# A nanobody against a Prevotellaceae GxxExxY protein

The starting design is a nanobody whose CDR2 lies against a helical face of the target, a GxxExxY protein from Prevotellaceae, while CDR3 follows a neighbouring strand and loop.

Target: MNIVEYKELSKKIIGDAFSVYNEYKGGLLESAYQAAFVYLLRKDGFKVEEQKELPLFFRDVRLSKTYRMDIVINNQIILELKAVEEIRKEHRLQFFHYMRLTHIPIGLLINFSYSDGVHFEKYHFDETENRCKAF

Starting nanobody: QVQLVESGGRLVQTGGSLRLSCAASGDTFSLKIMGWFRQAPGKEREFVAAIILDIDFTYYADSVAGRFTISRDNAKNTVALQMNSLKPEDTAIYYCAASKQYSPGRRPDYWGQGTQVTVSS

This is the structural model for those sequences.
Amino acid sequence: MNIVEYKELSKKIIGDAFSVYNEYKGGLLESAYQAAFVYLLRKDGFKVEEQKELPLFFRDVRLSKTYRMDIVINNQIILELKAVEEIRKEHRLQFFHYMRLTHIPIGLLINFSYSDGVHFEKYHFDETENRCKAF
Amino acid sequence: QVQLVESGGRLVQTGGSLRLSCAASGDTFSLKIMGWFRQAPGKEREFVAAIILDIDFTYYADSVAGRFTISRDNAKNTVALQMNSLKPEDTAIYYCAASKQYSPGRRPDYWGQGTQVTVSS
């Protein structure tokens, strides 16, 4: 994804998150924000996958447990949603794990805060270093 | 550290227009959001407009939406506030502000000195 595509997609995604928060404000369950956010994203023409499963392997063995990513857009952007006071370290570590497993290049960790509006963090997956970097 | 310096505040007539500028210097690479707040005499400082720098996403307080436009000039580390259809209620000290986080509703990390805008009837 080139820089022009990134800017245009991000404006729409962040704009939709603002629209959801402006309507609902804080204090709802994460699932309510996700339902409204996905509605707007699809209305904007994005290819949206919700609760996308990831297999978990130990060595070469596929385990019975799966992970679920909240939202994947165009197989290029992972969105992970929270409805908490503050984004915490454990939220970031889980999100980084998803990015490492999928190699999806862009991740947005989006919090519909209790009272302070939409907060978000942006991460790029670096293939060379096999690491997520904030940007 | 980041320093923010506003300019452009002056006296204008009701219905007039004015453009404010804010120049950022120092560790500007770390900034994520720049914006404007204002404070009228006897009132609390209130949000006016902001821009998320890497994607050029803008957002505004309801009281100024449609009349004010925030923009940036990447080459000069400058943001500007174009103020149109000015009203006496827009009279205030206007402060440039900046944040190192994508947290629009939270207190900015850096503030400028302020520039006075006065709108006469």

All structures and binding effects here are predicted by computation, not measured in experiments. Numbering is sequential along each chain, not an antibody scheme. Substitutions are always in the nanobody, and each candidate is built on and compared with the baseline, the best design so far.

## CDR2 and CDR3 together

The first candidate changes F to L at position 57, P to G at 104, G to M at 105 and R to K at 106. F57 rests on target I14, G15 and F18, and P104 on target F18. G105 and R106 engage target D116, with R106 also reaching target E85, E86 and H119. It would seem that the set leaves predicted affinity far lower. No reliable pose emerges, and no single substitution can be blamed.

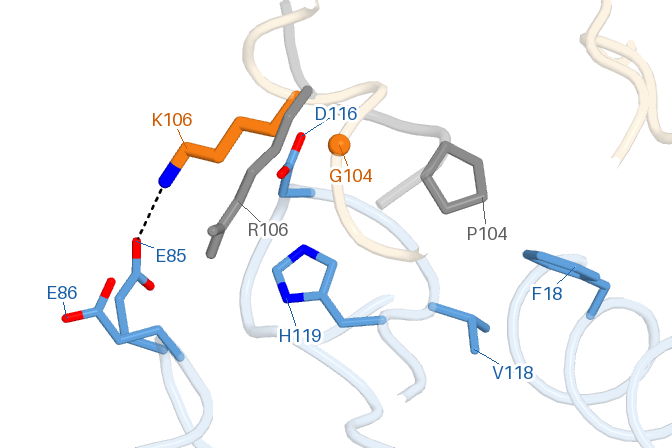
R to K at 106 and P to G at 104 near target F18, E86 and D116, with old side chains gray, new ones orange and target residues blue. Throughout, dashed lines are the polar contacts of just the one model drawn; some don't hold up in repeat predictions, and the text doesn't count them.

Next come I to E at position 55 and Y to W at 102. I55 lies against target Y6, S10, K11 and I14; Y102 pairs backbones with target F120 and leans on it and K122. The pair probably impairs binding severely. The pose becomes uncertain, perhaps from charge in a greasy contact, perhaps from the larger ring.

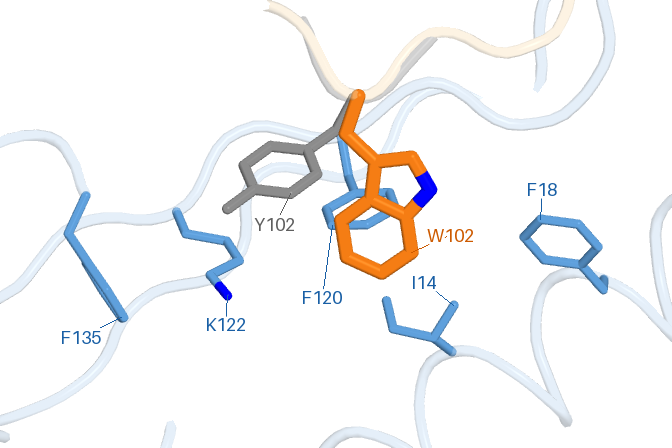
Y to W at 102, overlaid on the baseline pose, near target F120, K122 and F135.

## CDR3 along the strand

P to S at position 104 replaces a proline touching target F18. Next to the baseline, this variant is predicted to bind better, and it becomes the new baseline. S104 keeps that contact and hydrogen-bonds to the backbone of target V118 through both its backbone and its side chain. Proline has no amide hydrogen to donate, so removing it plausibly allows this pairing, which appears to outweigh lost bonds from G105 and R106 to target D116, E85 and E86.

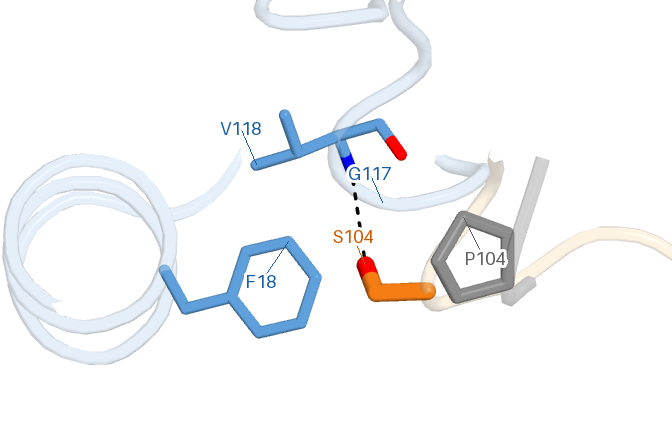
P to S at 104 beside target F18, G117 and V118.

S to I at position 99 alters a residue with no persistent target contact. Predicted affinity decreases sharply from the baseline. No dependable pose is found, and the contacts do not explain why.

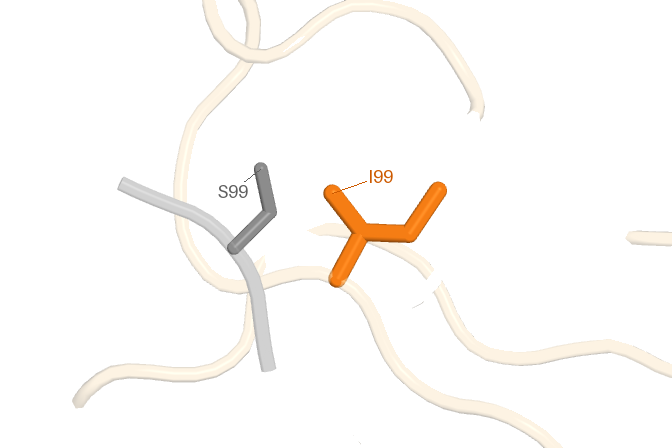
S to I at 99, with no target residue close enough to draw.

Another candidate combines S to N at position 103 and S to V at 104, whose serines hydrogen-bond to target H119 and V118, respectively. The computed outcome is a much less stable complex. N103 still touches target H119 and V104 target F18, but the hydrogen bonds are gone, a likely cost despite new ones elsewhere.

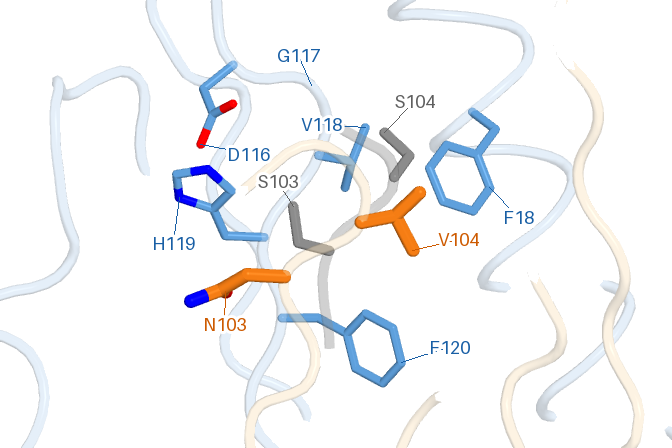
S to V at 104 and S to N at 103 near target F18, V118 and H119.

## The helical face and the strand beside it

D to T at position 56 replaces an aspartate salt-bridged to target K7. This would seem to leave predicted affinity far lower. The binder has no convincing placement, suggesting that negative charge helps beside this lysine-bearing helix.

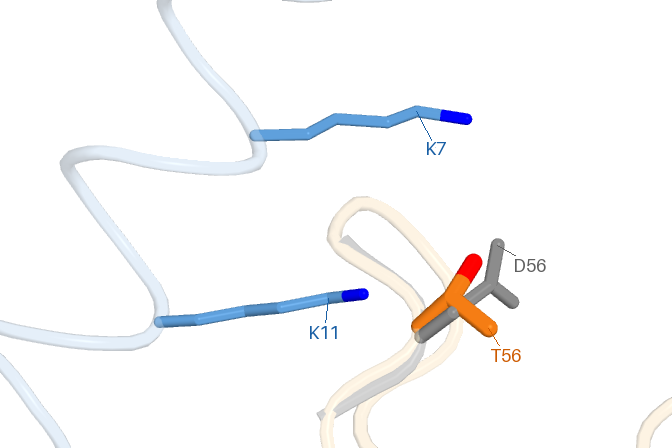
D to T at 56, overlaid on the baseline pose, near target K7 and K11.

The next candidate changes D to W at position 54, F to S at 57, S to E at 104 and G to W at 105. D54 forms a salt bridge with target K122, F57 covers the helix from target K11 to F18, S104 bonds to target V118, and G105 grazes target D116 and G117. In the model, the combination probably impairs binding greatly. No reliable pose remains; losing the ring at 57 is one possible cause among several.

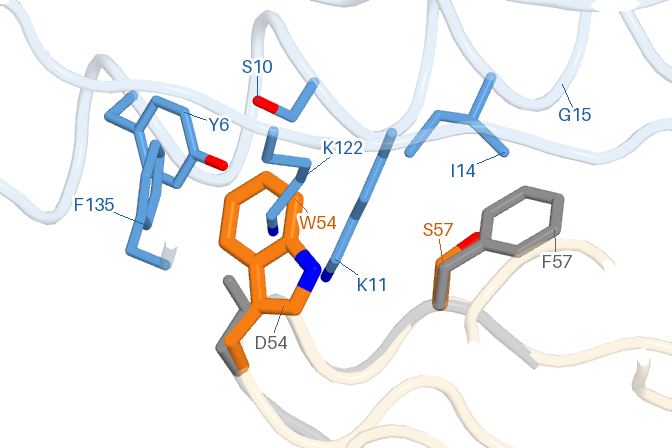
D to W at 54 and F to S at 57, overlaid on the baseline pose, near target Y6, I14 and K122.

S to I at position 104 alone replaces the serine that touches target F18 and bonds to V118. Against the baseline, this variant is predicted to bind far worse. I104 keeps the F18 contact and backbone pairing but cannot make the side-chain hydrogen bond, and CDR2 loses some helix contacts. Taken with valine, this suggests that branched, nonpolar side chains fit poorly here.

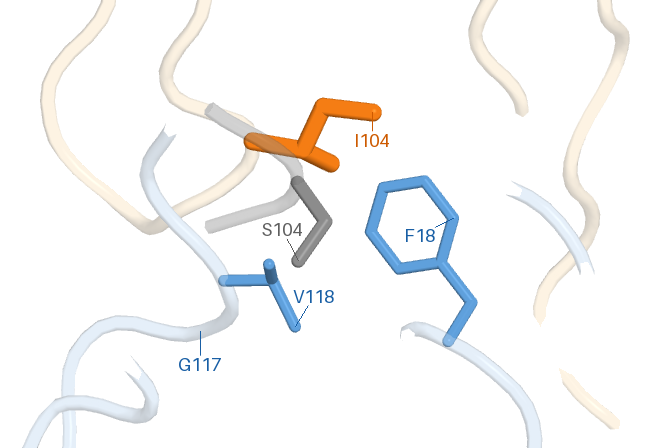
S to I at 104 beside target F18, G117 and V118.

Y to H at position 59, Y to D at 102, S to R at 104 and R to T at 106 arrive together. Y59 touches target F18, Y102 and S104 pair with target F120 and V118, and R106 brushes target D116. Computed affinity falls steeply from the baseline. H59 and T106 keep similar contacts, but R104 now forms a salt bridge with target E86, and D102 sits near the like-charged target E121. Both strand pairings vanish, which may explain the loss.

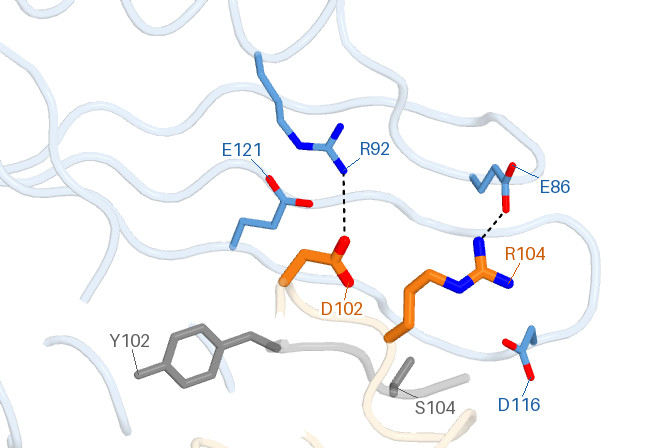
Y to D at 102 and S to R at 104, with the old binder overlaid on the new pose, near target E86 and E121.

Another set changes I to V at position 52, D to Y at 54, Y to L at 102 and S to R at 103. I52 touches target I14 and F120, D54 target K122, Y102 target F120, K122 and F135, and S103 target H119. The predicted outcome is a strongly destabilized complex. Without a trustworthy pose, the individual effects cannot be separated.

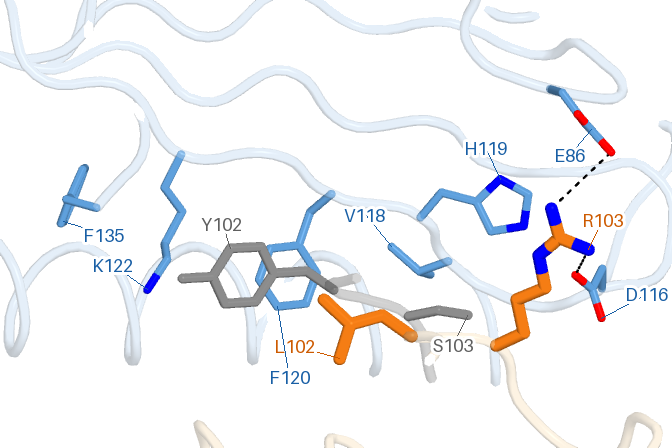
Y to L at 102 and S to R at 103 near target H119, F120 and K122.

## CDR1 and the aromatic contacts

K to D at position 32 reverses the charge of a CDR1 residue that only grazes target F135. It would seem to leave modelled affinity far lower, with no settled pose. So light a contact explains little, though aspartate might repel the carboxylate at the target's C-terminus, F135.

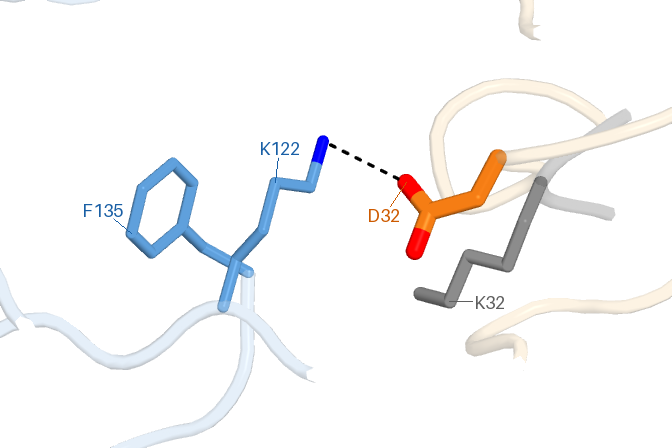
K to D at 32 near target K122 and F135.

F to R at position 57 and Y to D at 102 replace the rings lying against the target helix and target F120, respectively. Together they are expected to impair binding severely. No credible pose results, plausibly because charged side chains substitute poorly for aromatic packing.

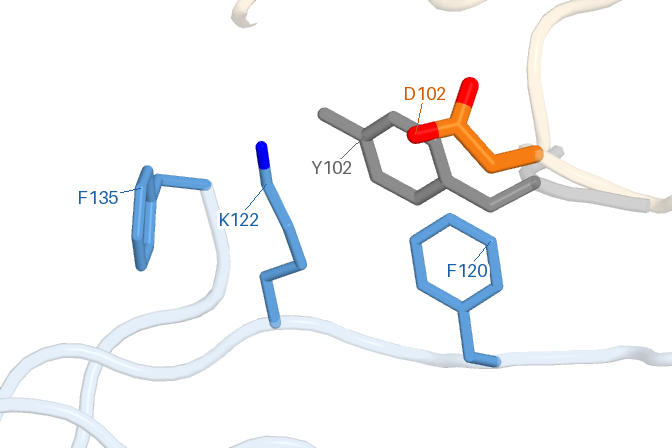
Y to D at 102, overlaid on the baseline pose, near target F120, K122 and F135.

A further candidate changes I to E at position 55, Y to I at 102, S to M at 104 and R to N at 106. I55 contacts target Y6, K7, S10 and K11; the others meet target F120, V118 and, lightly, D116, respectively. Next to the baseline, it is predicted to bind far worse. I102 and M104 preserve the backbone pairing and N106 bonds to target D116, but E55 shifts to target I14 and a salt bridge with K122. Lost helix packing and the missing side-chain bond at 104 may both contribute.

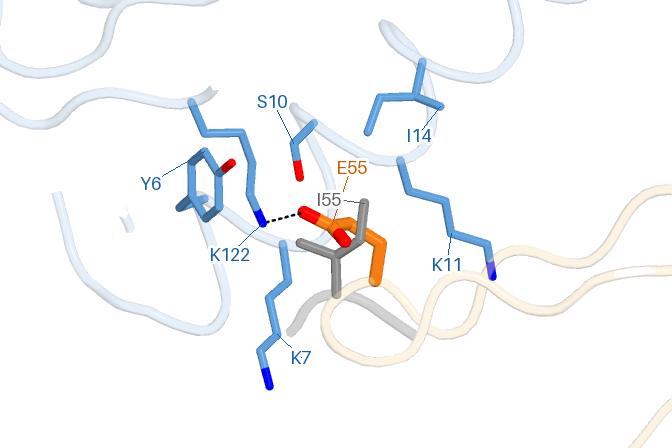
I to E at 55 among target Y6, K7, S10, K11, I14 and K122.

## The target loop and the edges of the site

S to G at position 103 accompanies G to L at 105. S103 hydrogen-bonds to target H119, while G105 skims target D116 and G117. Predicted affinity increases over the baseline, and both substitutions carry forward. G103 makes only faint contacts and L105 no lasting ones. However, S104 trades target F18 for G117, and R106 settles against target D116 and bonds to the backbone of S115. The benefit may come from a reshaped CDR3.

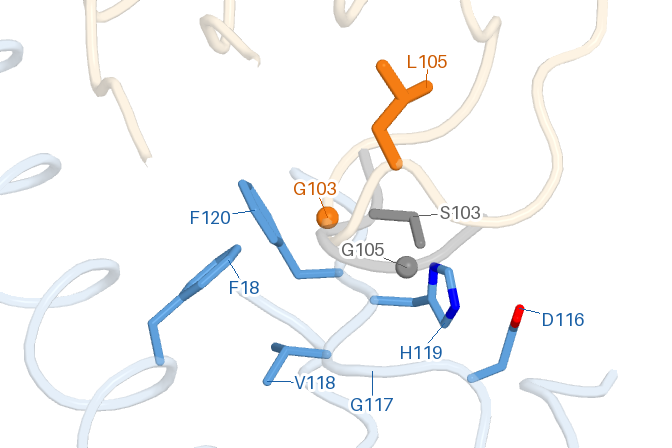
S to G at 103 and G to L at 105 near target D116, G117, V118 and H119.

Next are I to T at position 33, S to L at 99, S to H at 104 and R to K at 106. I33 and S99 lack stable target contacts, S104 bonds to target V118, and R106 to target S115. The predicted outcome is a more stable complex, and the whole set joins the baseline. H104 retains the bonds to target V118, regains contact with F18 and bonds through its backbone to H119. K106 lies against target D116 and G117, L99 brushes target H119, and T33 stays clear. Histidine's mix of ring and polarity is an attractive explanation, but no candidate isolates it.

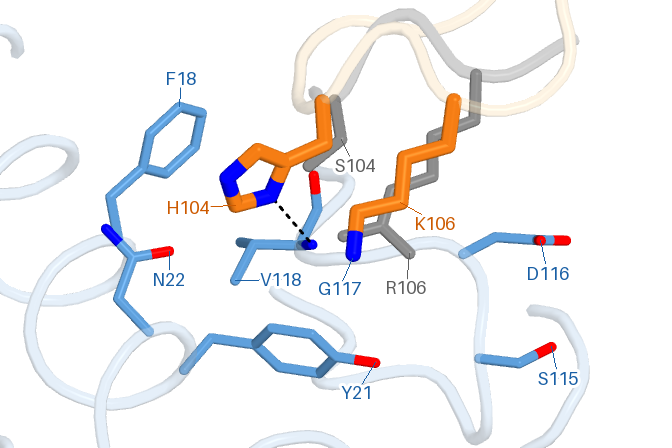
S to H at 104 and R to K at 106 near target F18, D116, G117 and V118.

D to W at position 54, now alone, replaces an aspartate bonded to target Y6 and K122. It would seem to leave predicted affinity about where it was, so the baseline keeps D54. W54 spreads across target Y6, K7, S10, L108, F120, K122 and F135, and this packing apparently offsets the lost polar bonds.

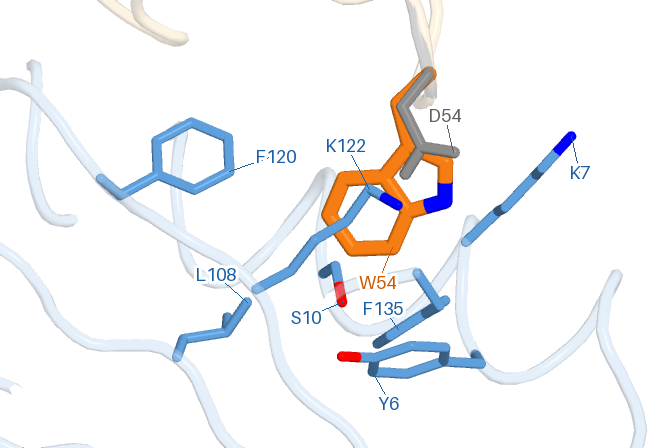
D to W at 54 among target Y6, L108, F120, K122 and F135.

## What the target wants

The best design carries T33, L99, G103, H104, L105 and K106. It has a confidently modelled interface and is predicted to bind far better than the start.

Final nanobody: QVQLVESGGRLVQTGGSLRLSCAASGDTFSLKTMGWFRQAPGKEREFVAAIILDIDFTYYADSVAGRFTISRDNAKNTVALQMNSLKPEDTAIYYCAALKQYGHLKRPDYWGQGTQVTVSS

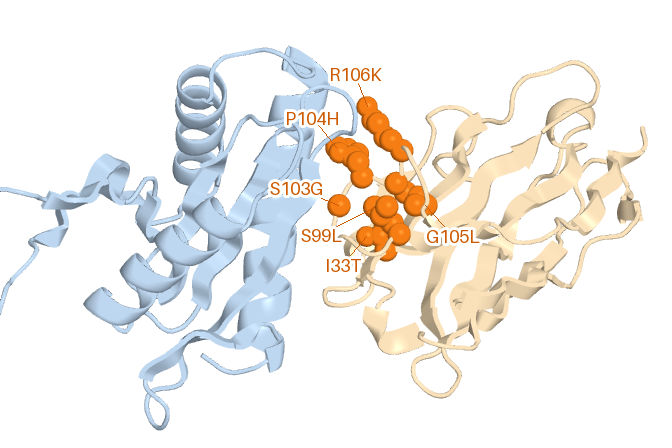
The final complex, with the target pale blue, the nanobody pale orange and side chains that differ from the start as orange spheres.

The predictions favor a CDR3 that pairs backbones with the target strand, through Y102 to target F120 and through position 104 to target V118. At 104 they favor a side chain that can also hydrogen-bond, serine or histidine, over proline, valine or isoleucine. G103 and L105 help as a pair, and the binder's K106 and R107 meet target D116.

In CDR2, the favored designs keep I52 against target F120, and hydrophobic I55, F57 and Y59 along the helix from target Y6 to F18. Position 54 accepts either aspartate's salt bridge or tryptophan's broad packing.

The predictions discourage charge at 55, 57 or 102, although those changes appear only in combinations. They also discourage aspartate at 32, threonine at 56 and isoleucine at 99, each costly alone. Since leucine at 99 is accepted within a larger set, a poor result for one side chain need not rule out its close relatives.